# Side-chain changes in a minibinder against a STAS domain-containing protein

Target, a STAS domain-containing protein from Synechococcaceae (possibly one domain of it): MGRNDADASKKDGGSMRESHNSGISITKVQGILLVTMQPDLDSDQFRDLTTLLGEKVAKDRPKAVVLDFSTVQLLSHSEYERIYSMLLSLHLLGPQVAISNLCREVVLYLAESEAIHPEIRFFLGIEDAMQHFSAEGASSHGR

Starting design, an 85-residue minibinder: NYIELSEEEEDRLAYEKLNFVKENKLGPKDLKKERKEAADRAEKFILEEIEEIENSDLDEEKKEIQLKFLYFQLDIIREKKRRRQ

Co-folded model of the target and the binder:
């Protein structure tokens, strides 16, 4: 079929990445830390991520941290709660914090429950998050 | 004839609702309460990470590096909690 974009998802050699711990991808774009989550992070990998993100936030002082879940198809409630708590800890260091591409089942459950999620935002995709955090003075006031 | 929303439109509406709940007009007392609870969750999370590292099989050098930063985060969180009172 028409899949001219079928080139290997395994190759990403053009990206400037400062970190490579445990296969987690962290990229800085316009003052935003974009973190590509991996499926099936074990406890050691999560600990390493927590430490690395905290260090980069303190050092680089990004305006936002965005965790992207596009590669994660399943996420238990307990896993989500742990990630949410980690984001809260990062937020108190200064940056805004957000999640993109959270798996549908979790999004629908959270939206239906009307649970309060102070301090973090949710975006359908990375582009939406980038627009939000990059537009803090370039676009119309939108009121 | 009603037209059902596409999967993409349903997703966008769900995300808008998630973000809207945050802006759903909590009163000042409710906002203060939620922010305090968020800071408490952050503190608890950091304390749990510290305990997990202390009990882990990581070598002492790696433990020291990770614990140093976690205690730094803990100090910041506790300072922000103090200022909210």
């Amino acid at each position: 079929m028409g899949r001219n974009d079928a080139d290997a998802s395994k190759k990403d050699g053009g990206s400037m990445r400062e970190s490579h711990n445990s296969g987690i991808s962290i990229t800085k774009v316009q003052g935003i830390l974009l973190v590509t989550m991996q499926p099936d992070l074990d406890s050691d990998q999560f600990r390493d991520l927590t430490t690395l993100l905290g260090e980069k936030v303190a050092k680089d002082r990004p305006k936002a941290v965005v965790l992207d879940f596009s590669t994660v198809q399943l996420l238990s409630h307990s896993e989500y709660e742990r990630i949410y708590s980690m984001l809260l800890s990062l937020h108190l260091l200064g940056p805004q914090v957000a999640i993109s591409n959270l798996c549908r089942e979790v999004v629908l459950y959270l939206a239906e429950s009307e649970a309060i999620h102070p301090e973090i935002r949710f975006f359908l995709g990375i582009e939406d998050a980038m627009q939000h955090f990059s537009a803090e003075g370039a676009s119309s006031h939108g009121r | 004839n009603y037209i059902e929303l596409s999967e993409e439109e349903e997703d966008r509406l769900a995300y808008e609702k998630l973000n809207f709940v945050k802006e759903n007009k909590l009163g000042p007392k409710d906002l203060k309460k939620e922010r305090k609870e968020a800071a408490d969750r952050a503190e608890k999370f950091i304390l749990e990470e510290i305990e997990e590292i202390e009990n882990s099989d990581l070598d002492e050098e790696k433990k020291e590096i990770q614990l140093k930063f976690l205690y730094f985060q803990l100090d910041i969180i506790r300072e922000k909690k103090r200022r909210r009172q």

The site combined helical faces of the target with adjacent loops and strands. Binder helix 1 placed Y15 and L18 against target V107 and F122, with D11 forming a salt bridge to target R104. Helix 2 set A38 and A42 against target L88, and F45 against target F46, T50, S85 and M86. Helix 3 ran past target T51, G54, L92 and L93.

All structures and binding effects described here were inferred by computation, not observed in experiments. Each round altered the binder and was compared with the reference, the best design up to that point.

## Round 1: E10A and E49D

Together, E10A and E49D were predicted to be strongly deleterious, and neither was kept. Binder E10 had only grazed target R104, while binder E49 lay at the margin of target F46, R47 and T50. The changes removed one carboxylate and shortened the reach of another. The variant could not be placed reliably on the target, and such light contacts did not explain so large an effect.

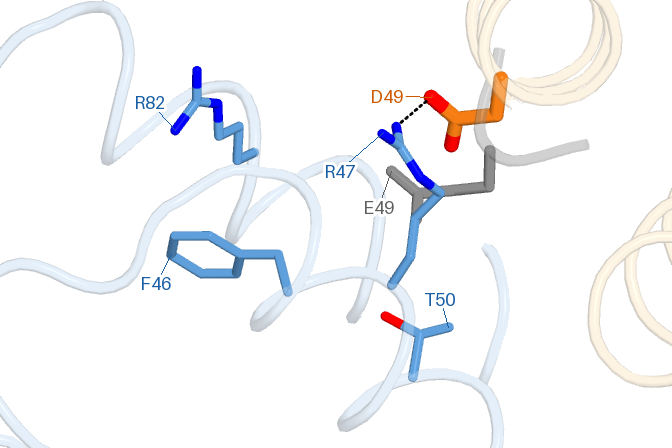
E49D near target F46, R47, T50 and R82, with the old side chain in gray, the new one in orange and target residues in blue. Throughout, dashed lines are the polar contacts of just the one model drawn; the text goes by what most predictions agree on, which may be fewer bonds.

## Round 2: E7F and L18W

The combination of E7F and L18W was predicted to impair binding severely and was dropped. In helix 1, E7 had rested against target R104, and L18 had nestled among target V107, L110, A111 and F122. No dependable model of the complex emerged. Tryptophan may have been too bulky for the leucine's position, although the lost charge at position 7 could also have contributed.

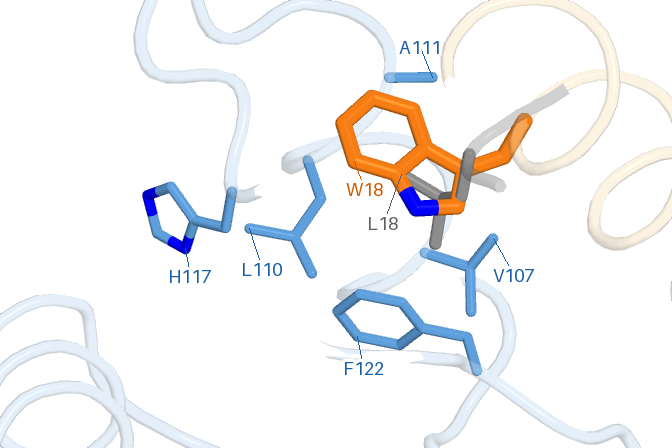
L18W among target V107, L110, A111, H117 and F122.

## Round 3: E7D and F45W

E7D with F45W was predicted to be very harmful, so the reference stood. Aspartate retained the charge of binder E7 on a shorter side chain. Tryptophan enlarged the ring that helix 2 had laid against target F46, T50, S85 and M86. Crowding there was plausible, but the variant's placement was too uncertain to assign the effect to either change.

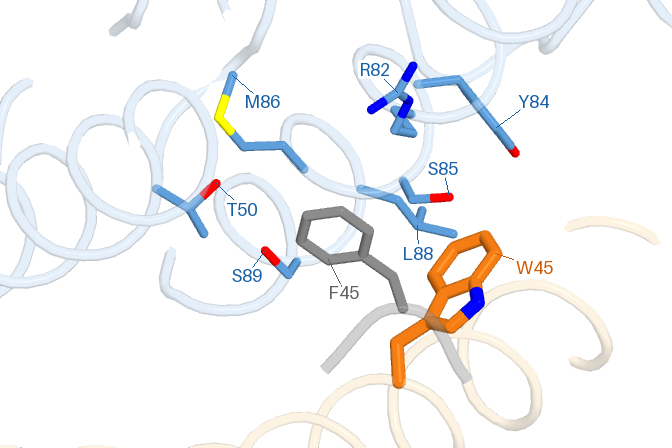
F45W beside target T50, S85, M86 and neighboring residues.

## Round 4: K22R and E49R

Introducing K22R and E49R was predicted to impair binding greatly, and both were discarded. Binder K22 had brushed target H117 and E119 through R121, and binder E49 had made marginal contact with target R47. Added positive charge near target arginines may have been repulsive, though no trustworthy bound arrangement was available to support this.

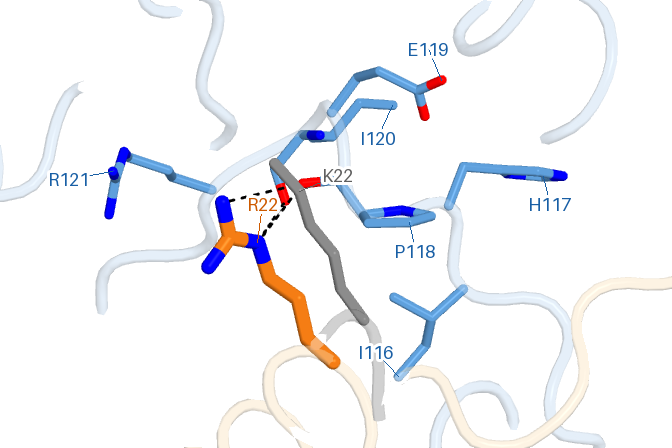
K22R next to the target segment from I116 to R121.

## Round 5: I65L and Q73L

The helix 3 changes I65L and Q73L were predicted to be deleterious and were not retained. Binder position 65 lost its faint contact with target E55, while L73 lay against target L93 just as glutamine had. Elsewhere, binder E52 gained a salt bridge to target R47, and binder F69 left target A58. The more hydrophobic residue at 73 thus found no new partner, but the contacts offered no clear cause for the decline.

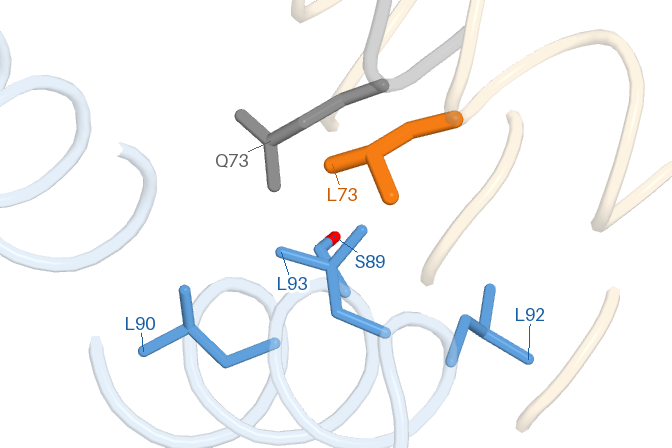
Q73L facing target S89, L90, L92 and L93.

## Round 6: K25R and L26A

K25R and L26A were jointly predicted to improve binding, and this variant became the reference. At the end of binder helix 1, K25 had lacked a stable partner, while the loop residue L26 had touched target I116. Afterward R25 took over that contact and A26 had no persistent one. Farther along the helix, binder E10 settled against target R104, and binder A14 against target V107 and L108. The pair may have let helix 1 sit more closely, though their separate contributions were unknown.

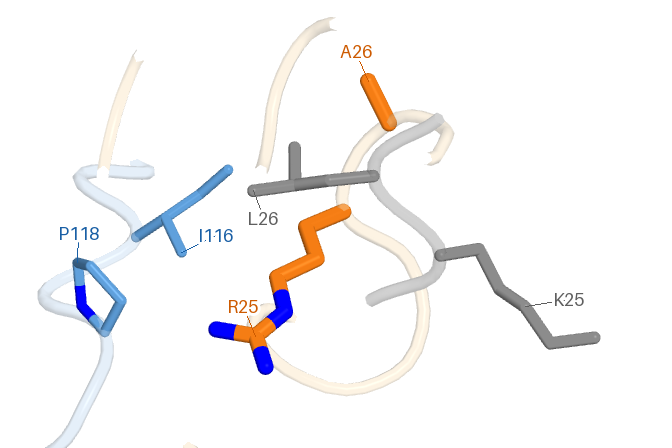
K25R and L26A near target I116 and P118, with the old binder overlaid on the new pose.

## Round 7: A38F

On its own, A38F was predicted to be highly deleterious and was rejected. The alanine in helix 2 had contacted target L88. Phenylalanine kept this contact and reached the target loop from A115 to P118. Binder R25 gained a hydrogen bond to the target I116 backbone, but binder E34 lost target P118 and binder F69 lost target A58. The ring may have acted as a wedge where a methyl group had allowed close approach. Touching more of the target did not make a better design.

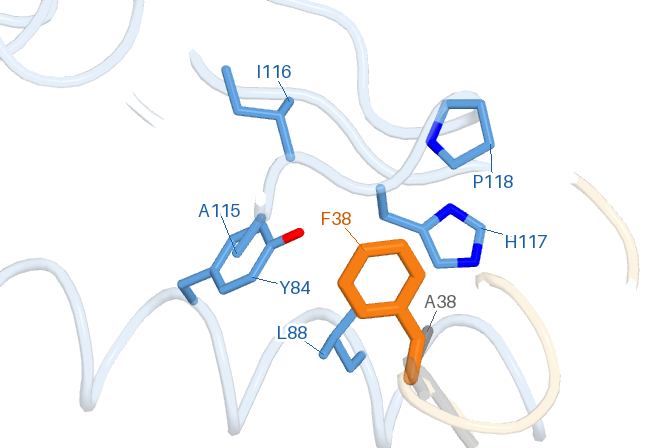
A38F with target Y84, L88 and the loop from A115 to P118.

## Round 8: D11Y and I53Y

Paired tyrosines, D11Y and I53Y, were predicted to be harmful and were set aside. Binder Y11 exchanged the salt bridge with target R104 for packing against target R104, V107 and L124, plus a hydrogen bond to the target L102 backbone. Binder Y53 met target R47, as isoleucine had. Binder E7 lost its salt bridge and E10 its packing with target R104, and binder V21 left target A111. The rings may have disturbed the fit, but neither could be singled out.

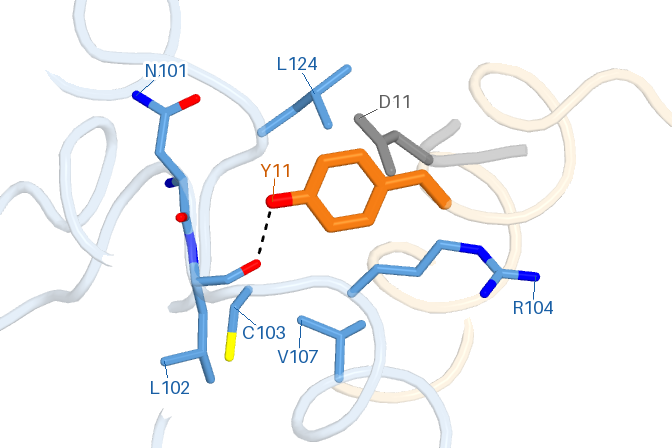
D11Y surrounded by target L102, R104, V107 and L124.

## Round 9: F72W

F72W was predicted to be neutral, leaving the reference unchanged. The phenylalanine in helix 3 had scarcely reached target L93, whereas tryptophan lay against both target L93 and A58. Binder I77 picked up target S89, but binder F69 lost target A58. The larger ring appeared partly to take over a neighbor's contact, with little net gain.

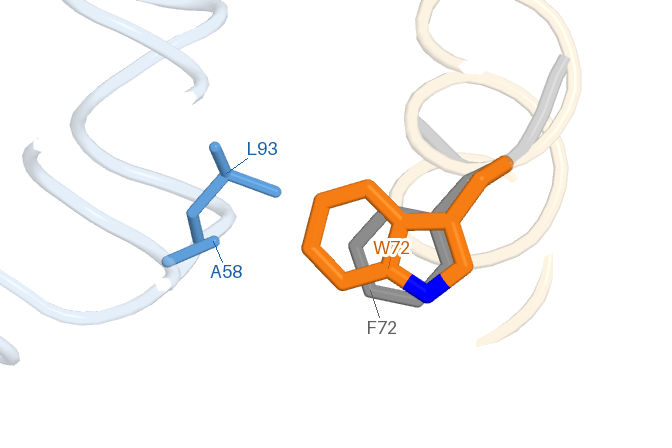
F72W beside target A58 and L93.

## Round 10: F69T

The single change F69T was predicted to be beneficial and was carried forward. Binder F69 had covered target G54, E55 and A58. Threonine packed against target T51, G54 and E55 and formed a hydrogen bond with E55. Around it, binder Q66 gained a hydrogen bond to target D48, binder L70 reached target T51, and binder F72 took up target A58. A small hydroxyl-bearing side chain probably suited this partly polar surface and let the rest of helix 3 approach.

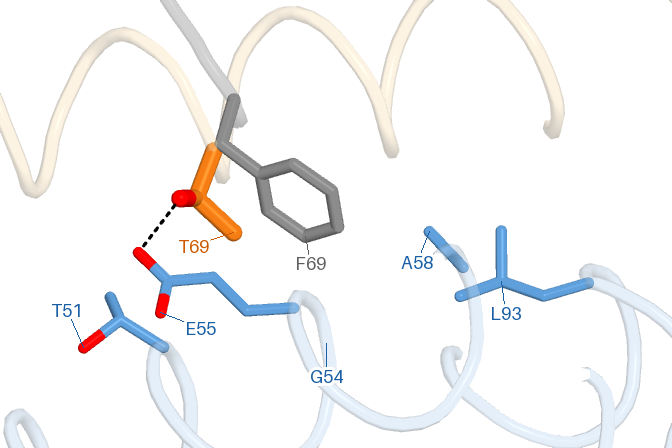
F69T against target T51, G54, E55, A58 and L93.

## Round 11: D11K

The charge reversal D11K was predicted to be harmless, but offered no advantage and was not adopted. Binder K11 gave up the salt bridge with target R104, instead contacting target N101 and L124 and hydrogen-bonding to the N101 backbone. Binder E7 and E10 also lost their interactions with target R104, and binder T69 no longer packed against target E55. The ion pairs at R104 therefore seemed dispensable, at least when other contacts replaced them.

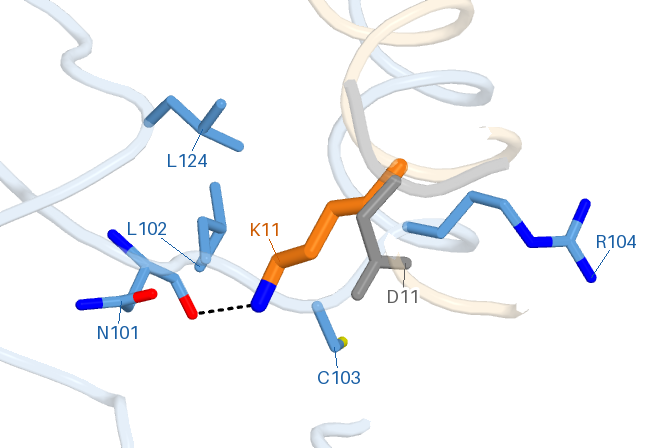
D11K near target N101, R104 and L124.

## Round 12: L18M and K22W

L18M with K22W was predicted to neither improve nor impair binding appreciably, and the reference was retained. Binder M18 kept target V107 and F122 but traded L110 and A111 for I116. Binder K22 had by now been resting on target I116. Tryptophan extended that contact to target P118 and R121, with a hydrogen bond to the P118 backbone. Binder R25 shifted from target I116 to P118, and binder K17 lost a salt bridge with target E112. Gains and losses may have offset each other.

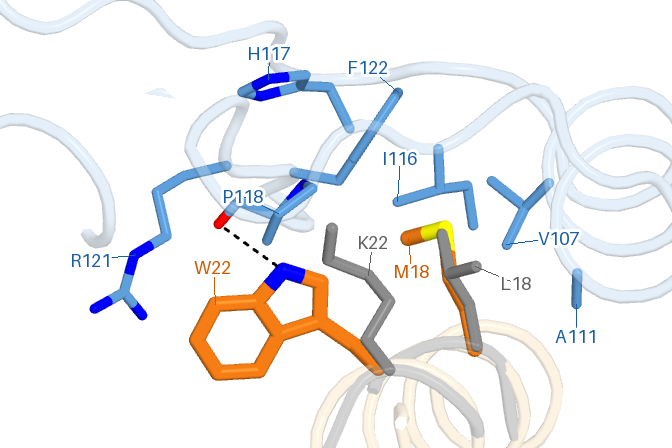
L18M and K22W with target V107, A111, I116, P118, R121 and F122.

## Round 13: K22I and Q73M

K22I and Q73M were together predicted to be helpful, and both entered the reference. Binder I22 retained target I116 and added F122, extending the nonpolar patch beside binder L18. In helix 3, M73 retained target L93 and also reached G54, which leucine had not done in round 5. Binder R12 gained target L124, while binder R25 left target I116. A compact hydrophobic residue at 22 and a long, flexible one at 73 plausibly fitted these surfaces, but neither was tested alone.

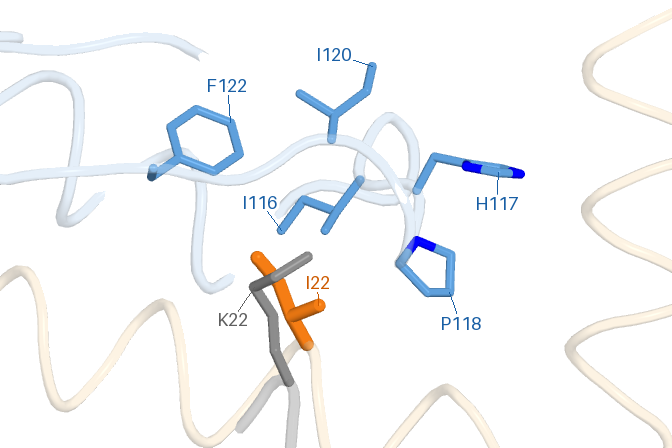
K22I beside target I116, P118 and F122.

## Round 14: D11E and K17Y

The pair D11E and K17Y was predicted to be neutral and was not kept. Despite its conserved charge, binder E11 lost the salt bridge with target R104 and held only target L124. Binder Y17 touched target A111, as lysine had. Binder E7 also lost its salt bridge, and binder A14 moved from target V107 to R104. As in round 11, losing these ion pairs carried no evident net cost.

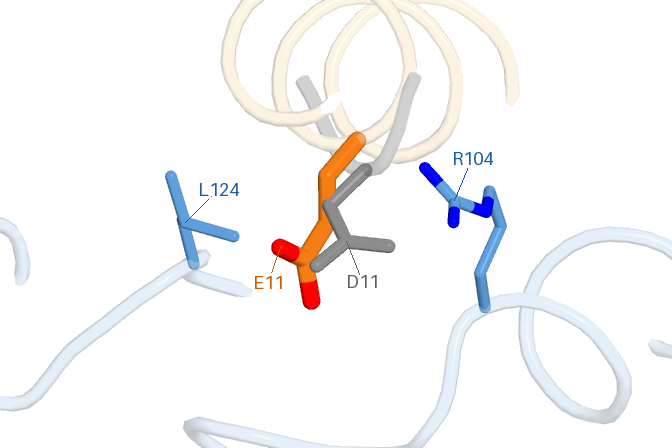
D11E near target R104 and L124.

## Round 15: E49Q

E49Q was predicted to leave binding essentially unchanged, so glutamate stayed. Both side chains merely skimmed target R47, suggesting that negative charge at binder position 49 was unnecessary. The much poorer predictions in rounds 1 and 4 could have reflected the shorter aspartate, the positive arginine or the accompanying changes.

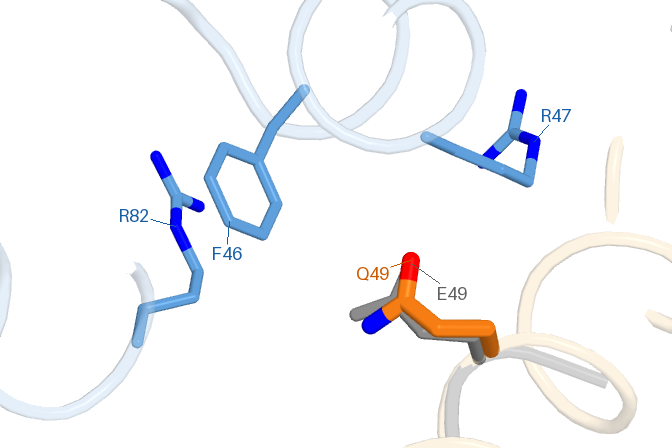
E49Q near target F46, R47 and R82.

## Round 16: R12K and K29I

R12K and K29I were predicted to be harmless without being helpful, and neither was adopted. Binder position 12 lost its contact with target L124, while position 29 in helix 2 had no lasting target partner before or after. Both appeared peripheral to the interface.

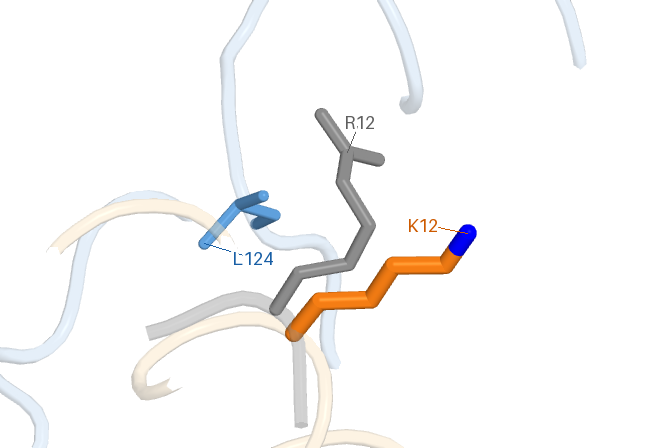
R12K beside target L124.

## The resulting design

The best design overall came from round 13 and carried K22I, K25R, L26A, F69T and Q73M. It was predicted to bind far better than the starting design, and its interface was modelled with confidence.

Final sequence: NYIELSEEEEDRLAYEKLNFVIENRAGPKDLKKERKEAADRAEKFILEEIEEIENSDLDEEKKEIQLKTLYFMLDIIREKKRRRQ

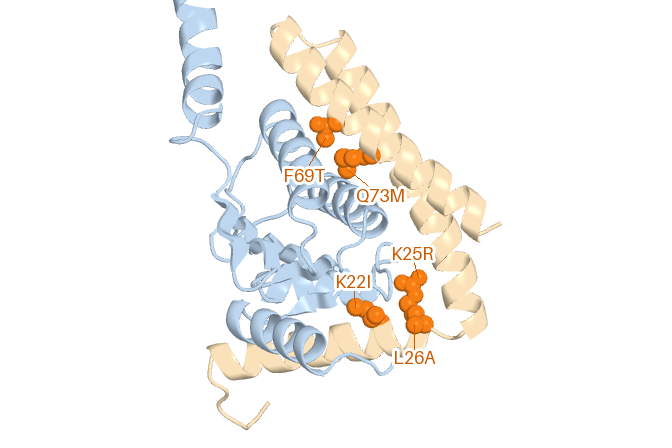
The whole final complex, with the target in pale blue, the binder in pale orange and side chains that differ from the start as orange spheres.

## What the predictions favored for this target

On helix 1, the predictions favored nonpolar coverage of target V107, L110, A111, I116 and F122, supplied by binder Y15, L18 and I22. Y15 also hydrogen-bonded to the target L102 backbone. Binder E7, E10 and D11 paired with target R104, although some variants tolerated losing those salt bridges. R25 and A26 were favored as a pair at the end of the helix.

On helix 2, the favored design kept a small residue at 38 against target L88 and phenylalanine at 45 against target F46, T50, S85 and M86. On helix 3, it placed a small polar threonine at 69 beside target T51, G54 and E55, with M73, I76 and I77 covering target L92 and L93. Salt bridges from binder R35, E52 and K62 to target E119, R47 and D48, respectively, were present in the model but were not tested directly.

The clearest feature to avoid was a bulky ring at binder position 38, and threonine was preferred to phenylalanine at 69. Tryptophan at 18 or 45, aspartate or arginine at 49, and substitutions at 7 also warranted caution, though each appeared only in paired changes. Overall, the predictions favored side chains sized to let the helices lie close to the target over larger ones that simply reached more of it.